# Minibinder variants against the addiction module toxin RelE

The target was the addiction module toxin RelE from Alphaproteobacteria.

Target sequence: MDEPTPLHSVCELKSFRRAAKDVGMTEDEITQLVSMLAQNPIAGDVIKGTGGCRKVRVQGRGKGKSGGYRTITFFSGPNLPLFLLTVFSKGECENLSQSECNCLAKLTTQIVEAYAEKIVKVSTRA

Starting binder sequence: MKFIIAIIKIVDGVYKQIENILEVEFLDDGPKLKVAEGGDLDNIEYIFFPKPNARIEEYKVVD

Predicted starting complex, target first:
Amino acid sequence: MDEPTPLHSVCELKSFRRAAKDVGMTEDEITQLVSMLAQNPIAGDVIKGTGGCRKVRVQGRGKGKSGGYRTITFFSGPNLPLFLLTVFSKGECENLSQSECNCLAKLTTQIVEAYAEKIVKVSTRA
Amino acid sequence: MKFIIAIIKIVDGVYKQIENILEVEFLDDGPKLKVAEGGDLDNIEYIFFPKPNARIEEYKVVD
């Protein structure tokens, strides 16, 4: 008996989309990544000093690929989507600098504030 | 410019209202929404709501 595994919503931020274009990540690759993260939003390794971001390894596929990718995600819990923050080519950046970690920590704070503000209008039909 | 406002069922009894939607793509695995965050057309985000947990319950187009 296979029951469906609960899936989580995934939000691709503008920063992720810009970075994906810059590294040549295709729409098919993005779709595969989103599907994987929806099934496992805690995938990857936690990055200390970022407010809870994770680094996820992604295999490259198809034409125009030189290798895989590293994407940065943020999952704060079940009440918000998993956020795709950015992506790098494999080998482009193995470790984030302290400045990059600080920027991610600021971004995660902004994400929580923005989405908490926008979620509020839930109505229940009788 | 037309935006969509949609009510998304997340789980039983929990709904979200998503505003500033420019497009909805109906993927086999669920809808994917193109959203202008804060109404800012230069700040485009995409939100995927996977089946079976989440689905669009209602929507309307706003001029």
């Amino acid at each position: 008996m296979d029951e469906p595994t609960p899936l989580h919503s995934v939000c691709e931020l503008k920063s992720f989309r810009r970075a994906a274009k810059d590294v040549g990540m295709t729409e098919d690759e993005i779709t595969q990544l989103v599907s994987m993260l929806a099934q496992n939003p805690i995938a990857g390794d936690v990055i200390k000093g970022t407010g809870g971001c994770r680094k996820v390894r992604v295999q490259g596929r198809g034409k125009g690929k030189s290798g895989g990718y590293r994407t940065i995600t943020f999952f704060s819990g079940p009440n918000l989507p998993l956020f795709l923050l950015t992506v790098f080519s494999k080998g482009e950046c193995e470790n984030l600098s302290q400045s990059e970690c600080n920027c991610l920590a600021k971004l995660t704070t902004q994400i929580v504030e923005a989405y908490a503000e926008k979620i509020v209008k839930v109505s229940t039909r009788a | 410019m037309k935006f969509i406002i949609a009510i998304i069922k997340i789980v039983d009894g929990v709904y979200k209202q998503i505003e500033n939607i420019l497009e909805v793509e109906f993927l086999d695995d669920g809808p994917k929404l193109k959203v202008a965050e804060g109404g800012d057309l230069d700040n485009i985000e995409y939100i995927f709501f996977p089946k079976p947990n989440a689905r669009i319950e209602e929507y309307k187009v706003v001029d």

All structures and binding outcomes described here came from computational prediction, and none was measured.

## Binder strands 2, 5 and 6

In the predictions, Y15I, on strand 2 of the binder, appeared to improve binding over the starting design. The tyrosine had only grazed target V122 and S123, and the isoleucine made similarly light contact with those two and K121. Elsewhere, binder E58 lost its salt bridge to target R125. These contacts did not explain the gain, although a β-branched side chain suits a strand and may have steadied this one. The Y15I variant became the working design.

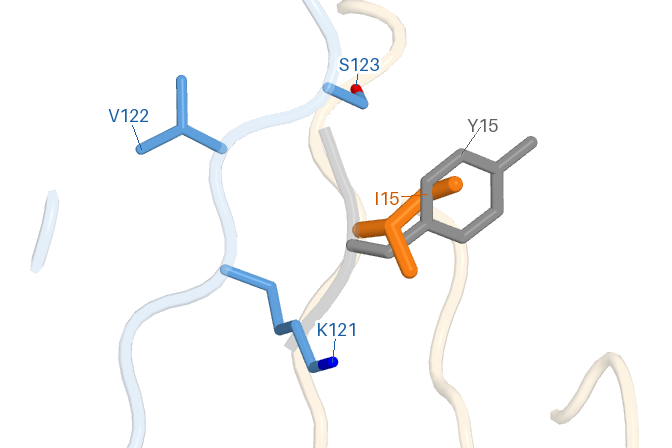
Y15I beside target K121, V122 and S123, with the old side chain in gray, the new one in orange and target residues in blue. These views use one predicted model apiece and draw its polar contacts as dashes; only those that persist from model to model count as bonds in the text.

Set against F48Y, on strand 5, the working design was predicted to be by far the better binder. F48 had paired its backbone with target V10 and rested its ring against V34 and A38 on a target helix. With tyrosine there, the binder could not be placed reliably on the target. Tyrosine adds only a hydroxyl, so the likely cause was a polar group forced into a snug, nonpolar site. F48 was retained.

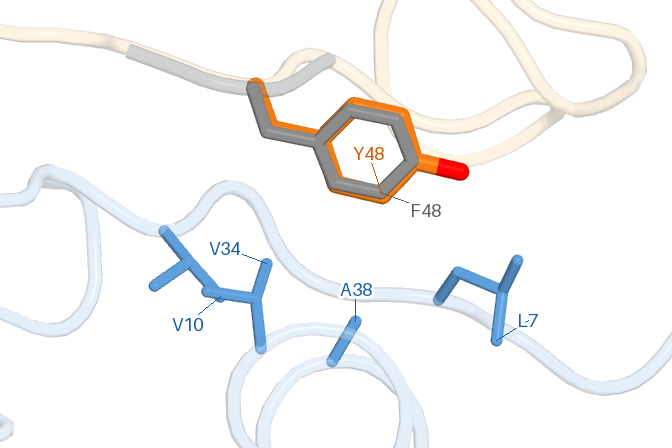
F48Y with target L7, V10, V34 and A38.

The complex with the V61I variant, altered on strand 6, was predicted to hold together about as tightly as that of the working design. Neither valine nor isoleucine made lasting contact with the target, so the extra methylene presumably had little to act on. The substitution was not carried forward.

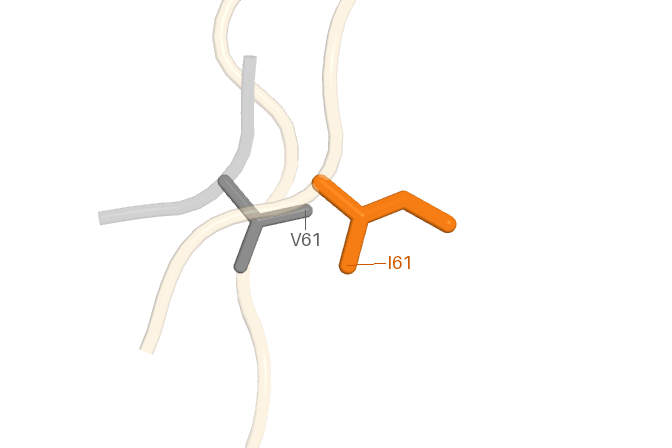
V61I, with no target residue near enough to be drawn.

As modelled, K16F, on strand 2, appeared to boost binding greatly. The lysine had lain against target I119, whereas the phenylalanine reached L80 and K118 as well. Its neighbors also engaged: binder V14 settled against target N79 and I119, and binder I15 formed a backbone hydrogen bond with target V120. An aromatic ring probably suited this largely nonpolar patch better than a positive charge close to target K118, and so helped seat the strand. K16F joined Y15I in the working design.

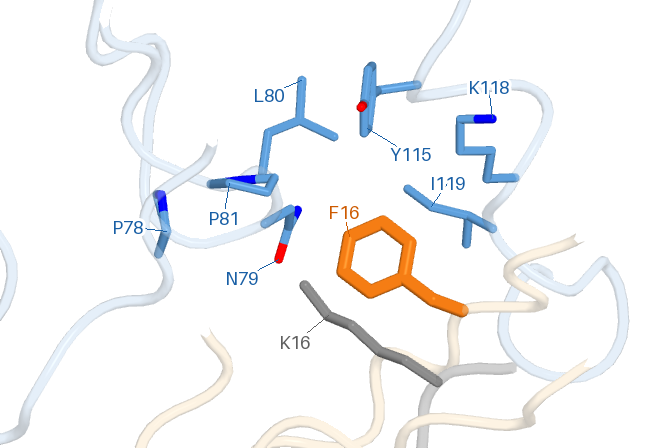
K16F among target residues including N79, L80, Y115, K118 and I119.

## Strand 5 and the loop leading into it

When D42Y was made in the loop before strand 5, the working design remained much the better binder in the prediction. D42 had hydrogen-bonded through its backbone to target K14, a residue the tyrosine only brushed. The binder shifted, bringing its E37, D40 and L41 into contact with target K14, K118 and Y115, respectively. In exchange, binder V14, I15 and F16 lost their packing against target N79, V120 and L80. The small aspartate may have supported a loop shape that let strand 2 stay seated, and it was kept.

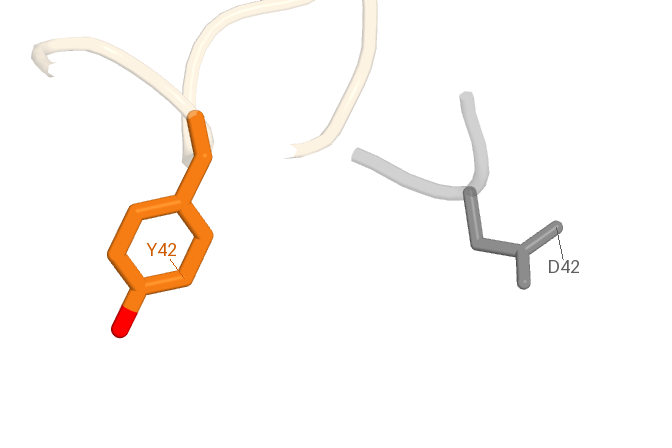
D42Y, with the old binder laid onto the new pose and no target residue close enough to be drawn.

The Y46R variant, altered on strand 5, was predicted to bind far less tightly than the working design. Y46 had paired its backbone with target E12 and laid its ring against E12 and R17, while the arginine variant yielded no dependable binding arrangement. Arginine might in principle pair with target E12, but losing the ring and placing a positive charge beside target R17 probably outweighed that. Y46 stayed.

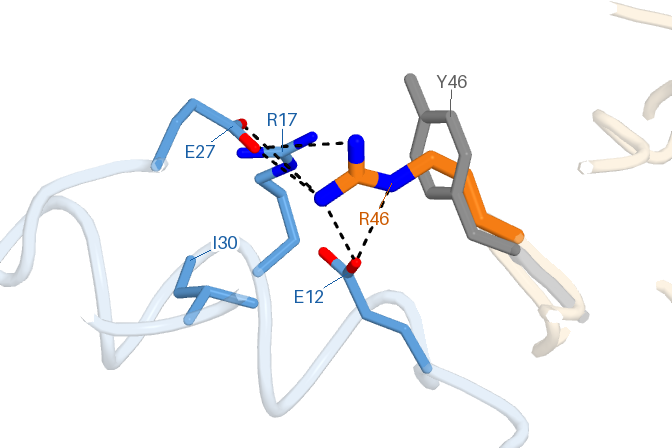
Y46R with target E12, R17, E27 and I30.

By the computed ranking, I44Y, also on strand 5, appeared to compromise binding. The isoleucine had lightly touched target E12, L13 and K14, and the tyrosine lightly touched K14 and R17. Binder K32 no longer sat near the like charge of target R17, which should if anything have helped. The contacts thus offered no clear reason for the decline, and the substitution was dropped.

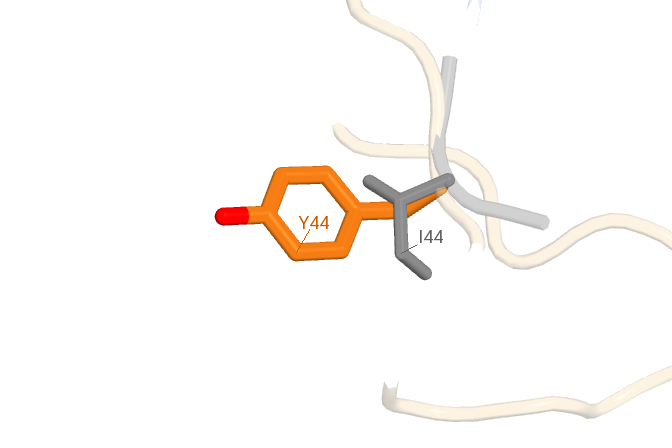
I44Y, with no target residue within drawing range.

Compared with N43D, in the preceding loop, the working design was expected to bind far better. The asparagine had rested against target K14, and the aspartate made a backbone hydrogen bond with it. Binder E37 gained a salt bridge to the same lysine, and binder I15 and D40 picked up contacts with target V122 and K118. However, binder F16 came away from target L80 and K118, and binder Q17 lost its backbone pairing with K118. The new contacts seemingly could not make up for a loosened strand 2, and N43 was retained.

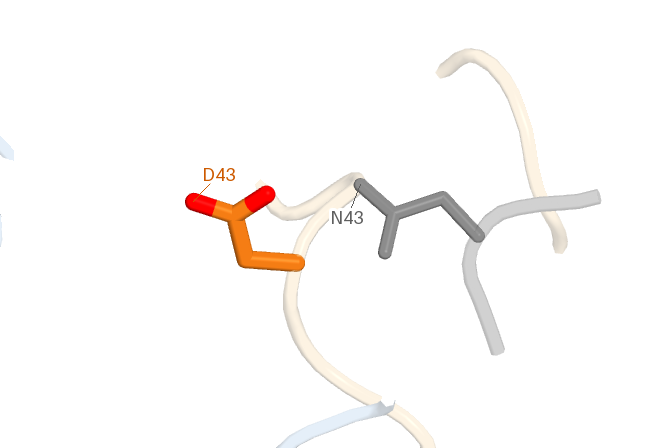
N43D, with the old binder superimposed on the new pose and no target residue near enough to be shown.

## Strand 2 and the target loop around N79

The complex with the G13S variant, altered on strand 2, was computed to be about as tight as that of the working design. The glycine had made no steady contact, while the serine formed a hydrogen bond to target N79. Such a bond often adds little when it merely replaces bonds to water, which may have been the case here. G13 was left in place.

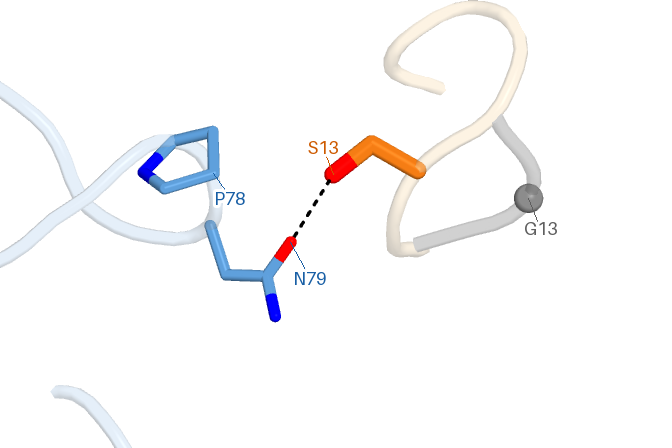
G13S beside target P78 and N79.

According to the prediction, F16D, further along strand 2, appeared to weaken binding severely. The phenylalanine had nestled against target L80, K118 and I119, and with aspartate no trustworthy pose emerged. A negative charge might have seemed a good partner for target K118, yet both lysine and aspartate fared far worse here than phenylalanine. That suggested a need for nonpolar bulk, and F16 was kept.

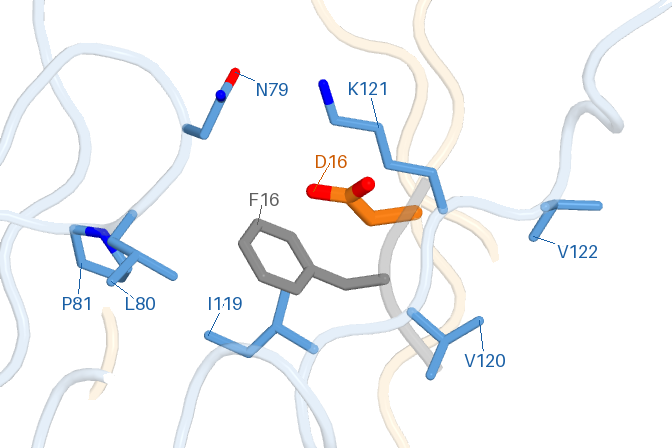
F16D among target residues including N79, L80, I119 and V120.

## The surface facing target E12, K14 and R17

With N43I tried in the loop before strand 5, the working design was predicted to remain the better binder by a wide margin. Like aspartate, isoleucine exchanged the asparagine's packing against target K14 for a backbone hydrogen bond. The binder moved, so that its D40 and L41 met target K118 and its D42 formed a salt bridge with target K14. Binder V14 lost hold of target N79 and I119, and binder I15 lost its backbone bond to target V120. Since a charged and a nonpolar replacement both disturbed strand 2, the asparagine may have mattered chiefly for the loop's shape. The variant was set aside.

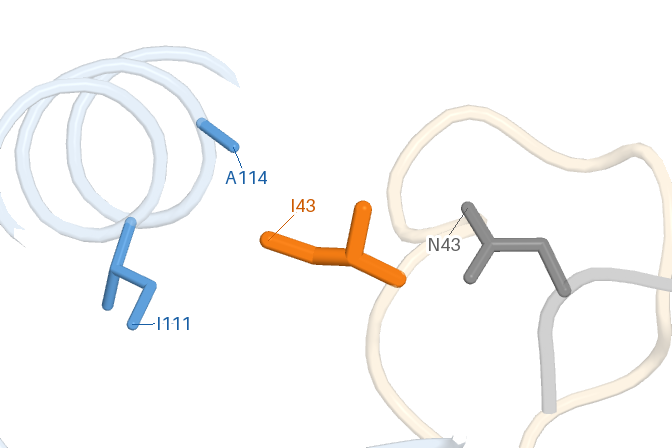
N43I with target I111 and A114, the old binder laid onto the new pose.

The complex with the Y46N variant, on strand 5, was modelled as far weaker than that of the working design. The asparagine kept the backbone pairing and packing with target E12 and added a hydrogen bond to it, but lost the ring's contact with target R17. Binder Q17, D40 and L41 gained contacts with target V120, K118 and Y115. Meanwhile, binder K32 and E37 lost their salt bridges to target E12 and K118, and binder E45 left target L13. Together with Y46R, this suggested that polar partners for E12 could not replace a ring spanning E12 and R17. The tyrosine was kept.

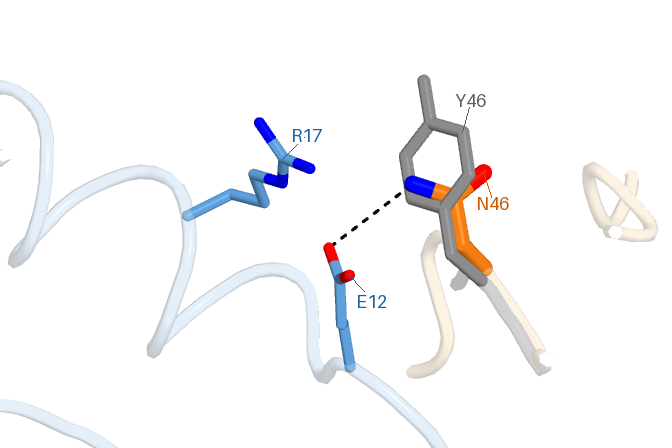
Y46N next to target E12 and R17.

In the computed comparison, K32A, on strand 4, appeared to be neutral. The lysine had formed a salt bridge with target E12 while sitting close to the positive charge of target R17. The alanine had no steady contact, and elsewhere binder N53 came to rest against target P6. Removing an attraction and a repulsion together may have left the balance unchanged. The working design kept K32.

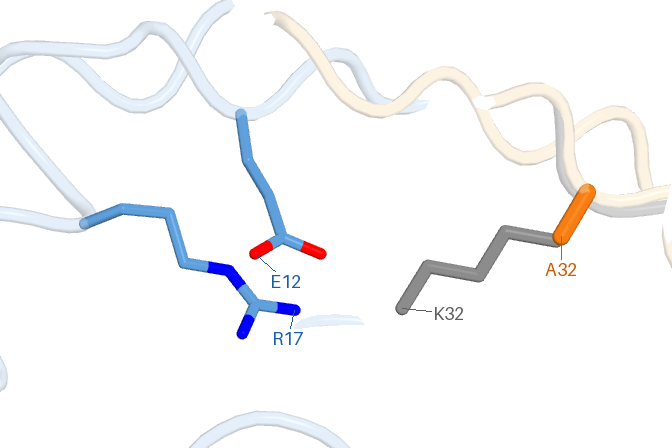
K32A with target E12 and R17.

## Binder loops near target L7 and K118

Against K51Q, in the loop after strand 5, the working design was predicted to be the better binder. Lysine and glutamine both just skimmed target L7, and no other contact changed, so the interface did not account for the difference. The substitution was not adopted.

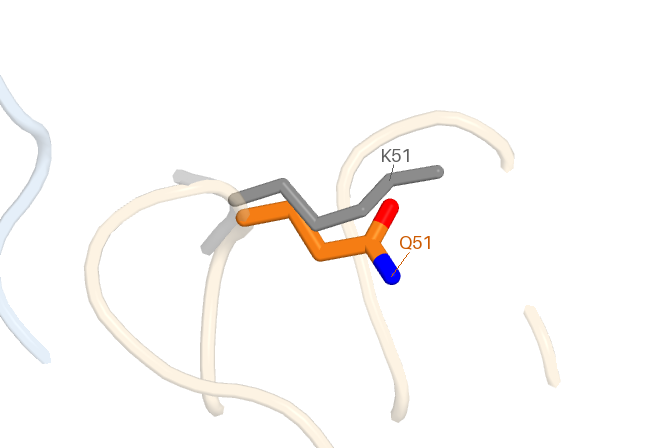
K51Q, with no target residue close enough to appear.

The P52T variant, in the same loop, was predicted to bind more tightly than the working design. The proline had made no lasting contact, whereas the threonine sat against target P6 and hydrogen-bonded to the backbone of target L7. Further away, binder V14 gained a backbone hydrogen bond to target N79, and binder F16 traded target L80 for N79 and Y115. Binder I18 lost contact with target K118, and binder E45 lost its hydrogen bond to target Y115. Unlike proline, threonine can donate hydrogen bonds, which plausibly helped fasten this loop to the target. P52T was carried into the working design.

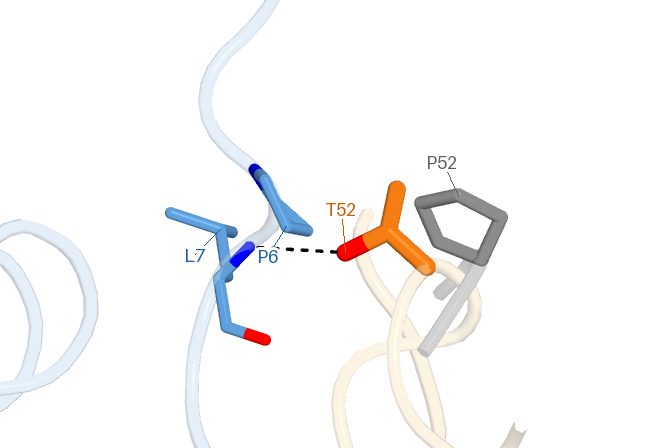
P52T beside target P6 and L7.

As predicted, binding appeared to suffer with E37Y, in the loop following strand 4. The glutamate had formed a salt bridge with target K118, and the tyrosine found no steady partner. Binder E45 gained a contact with target C11, but this apparently did not repay the loss of the charge pair. E37 was retained.

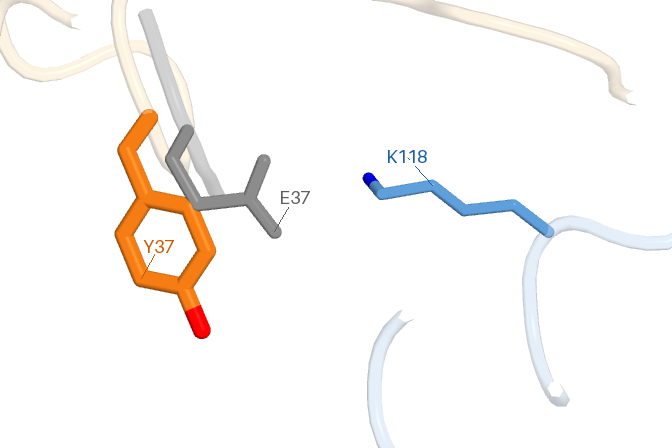
E37Y with target K118.

## The interface as a whole

The best design overall carried Y15I, K16F and P52T, and was predicted to bind far better than the starting design, with a confidently modelled interface.

Final binder sequence: MKFIIAIIKIVDGVIFQIENILEVEFLDDGPKLKVAEGGDLDNIEYIFFPKTNARIEEYKVVD

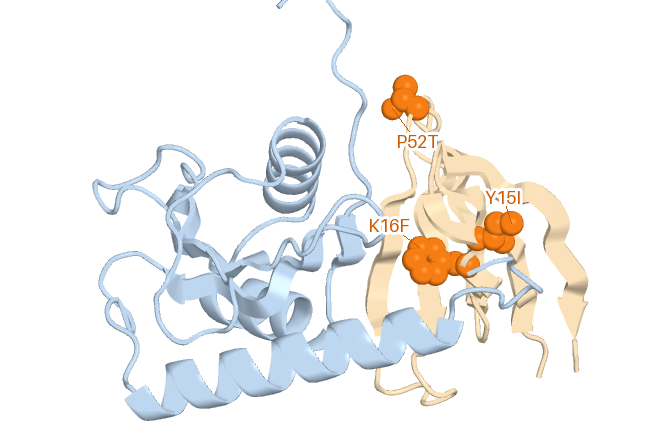
The whole final complex, with the target in pale blue, the binder in pale orange and the side chains that differ from the start as orange spheres.

The predictions favored a binder that paired backbones with the target in two places: strand 5 with target V10 and E12, and strand 2 with target K118 and V120. Both stretches appeared to depend on aromatic side chains. The preferred residues were phenylalanine at binder position 48, where even an added hydroxyl was costly, tyrosine at 46 across target E12 and R17, and phenylalanine at 16 against target K118 and I119. Isoleucine was favored over tyrosine at 15 and 44.

In the binder's loops, the predictions favored threonine at 52 to meet target P6 and L7, glutamate at 37 to pair with target K118, and keeping D42, N43 and K51. The substitutions tried at 13, 32 and 61 made little difference. The predictions argued against charged residues at 16, replacing the ring at 46 with a polar side chain, and substitutions at 42 or 43 that gained loop contacts at the expense of strand 2.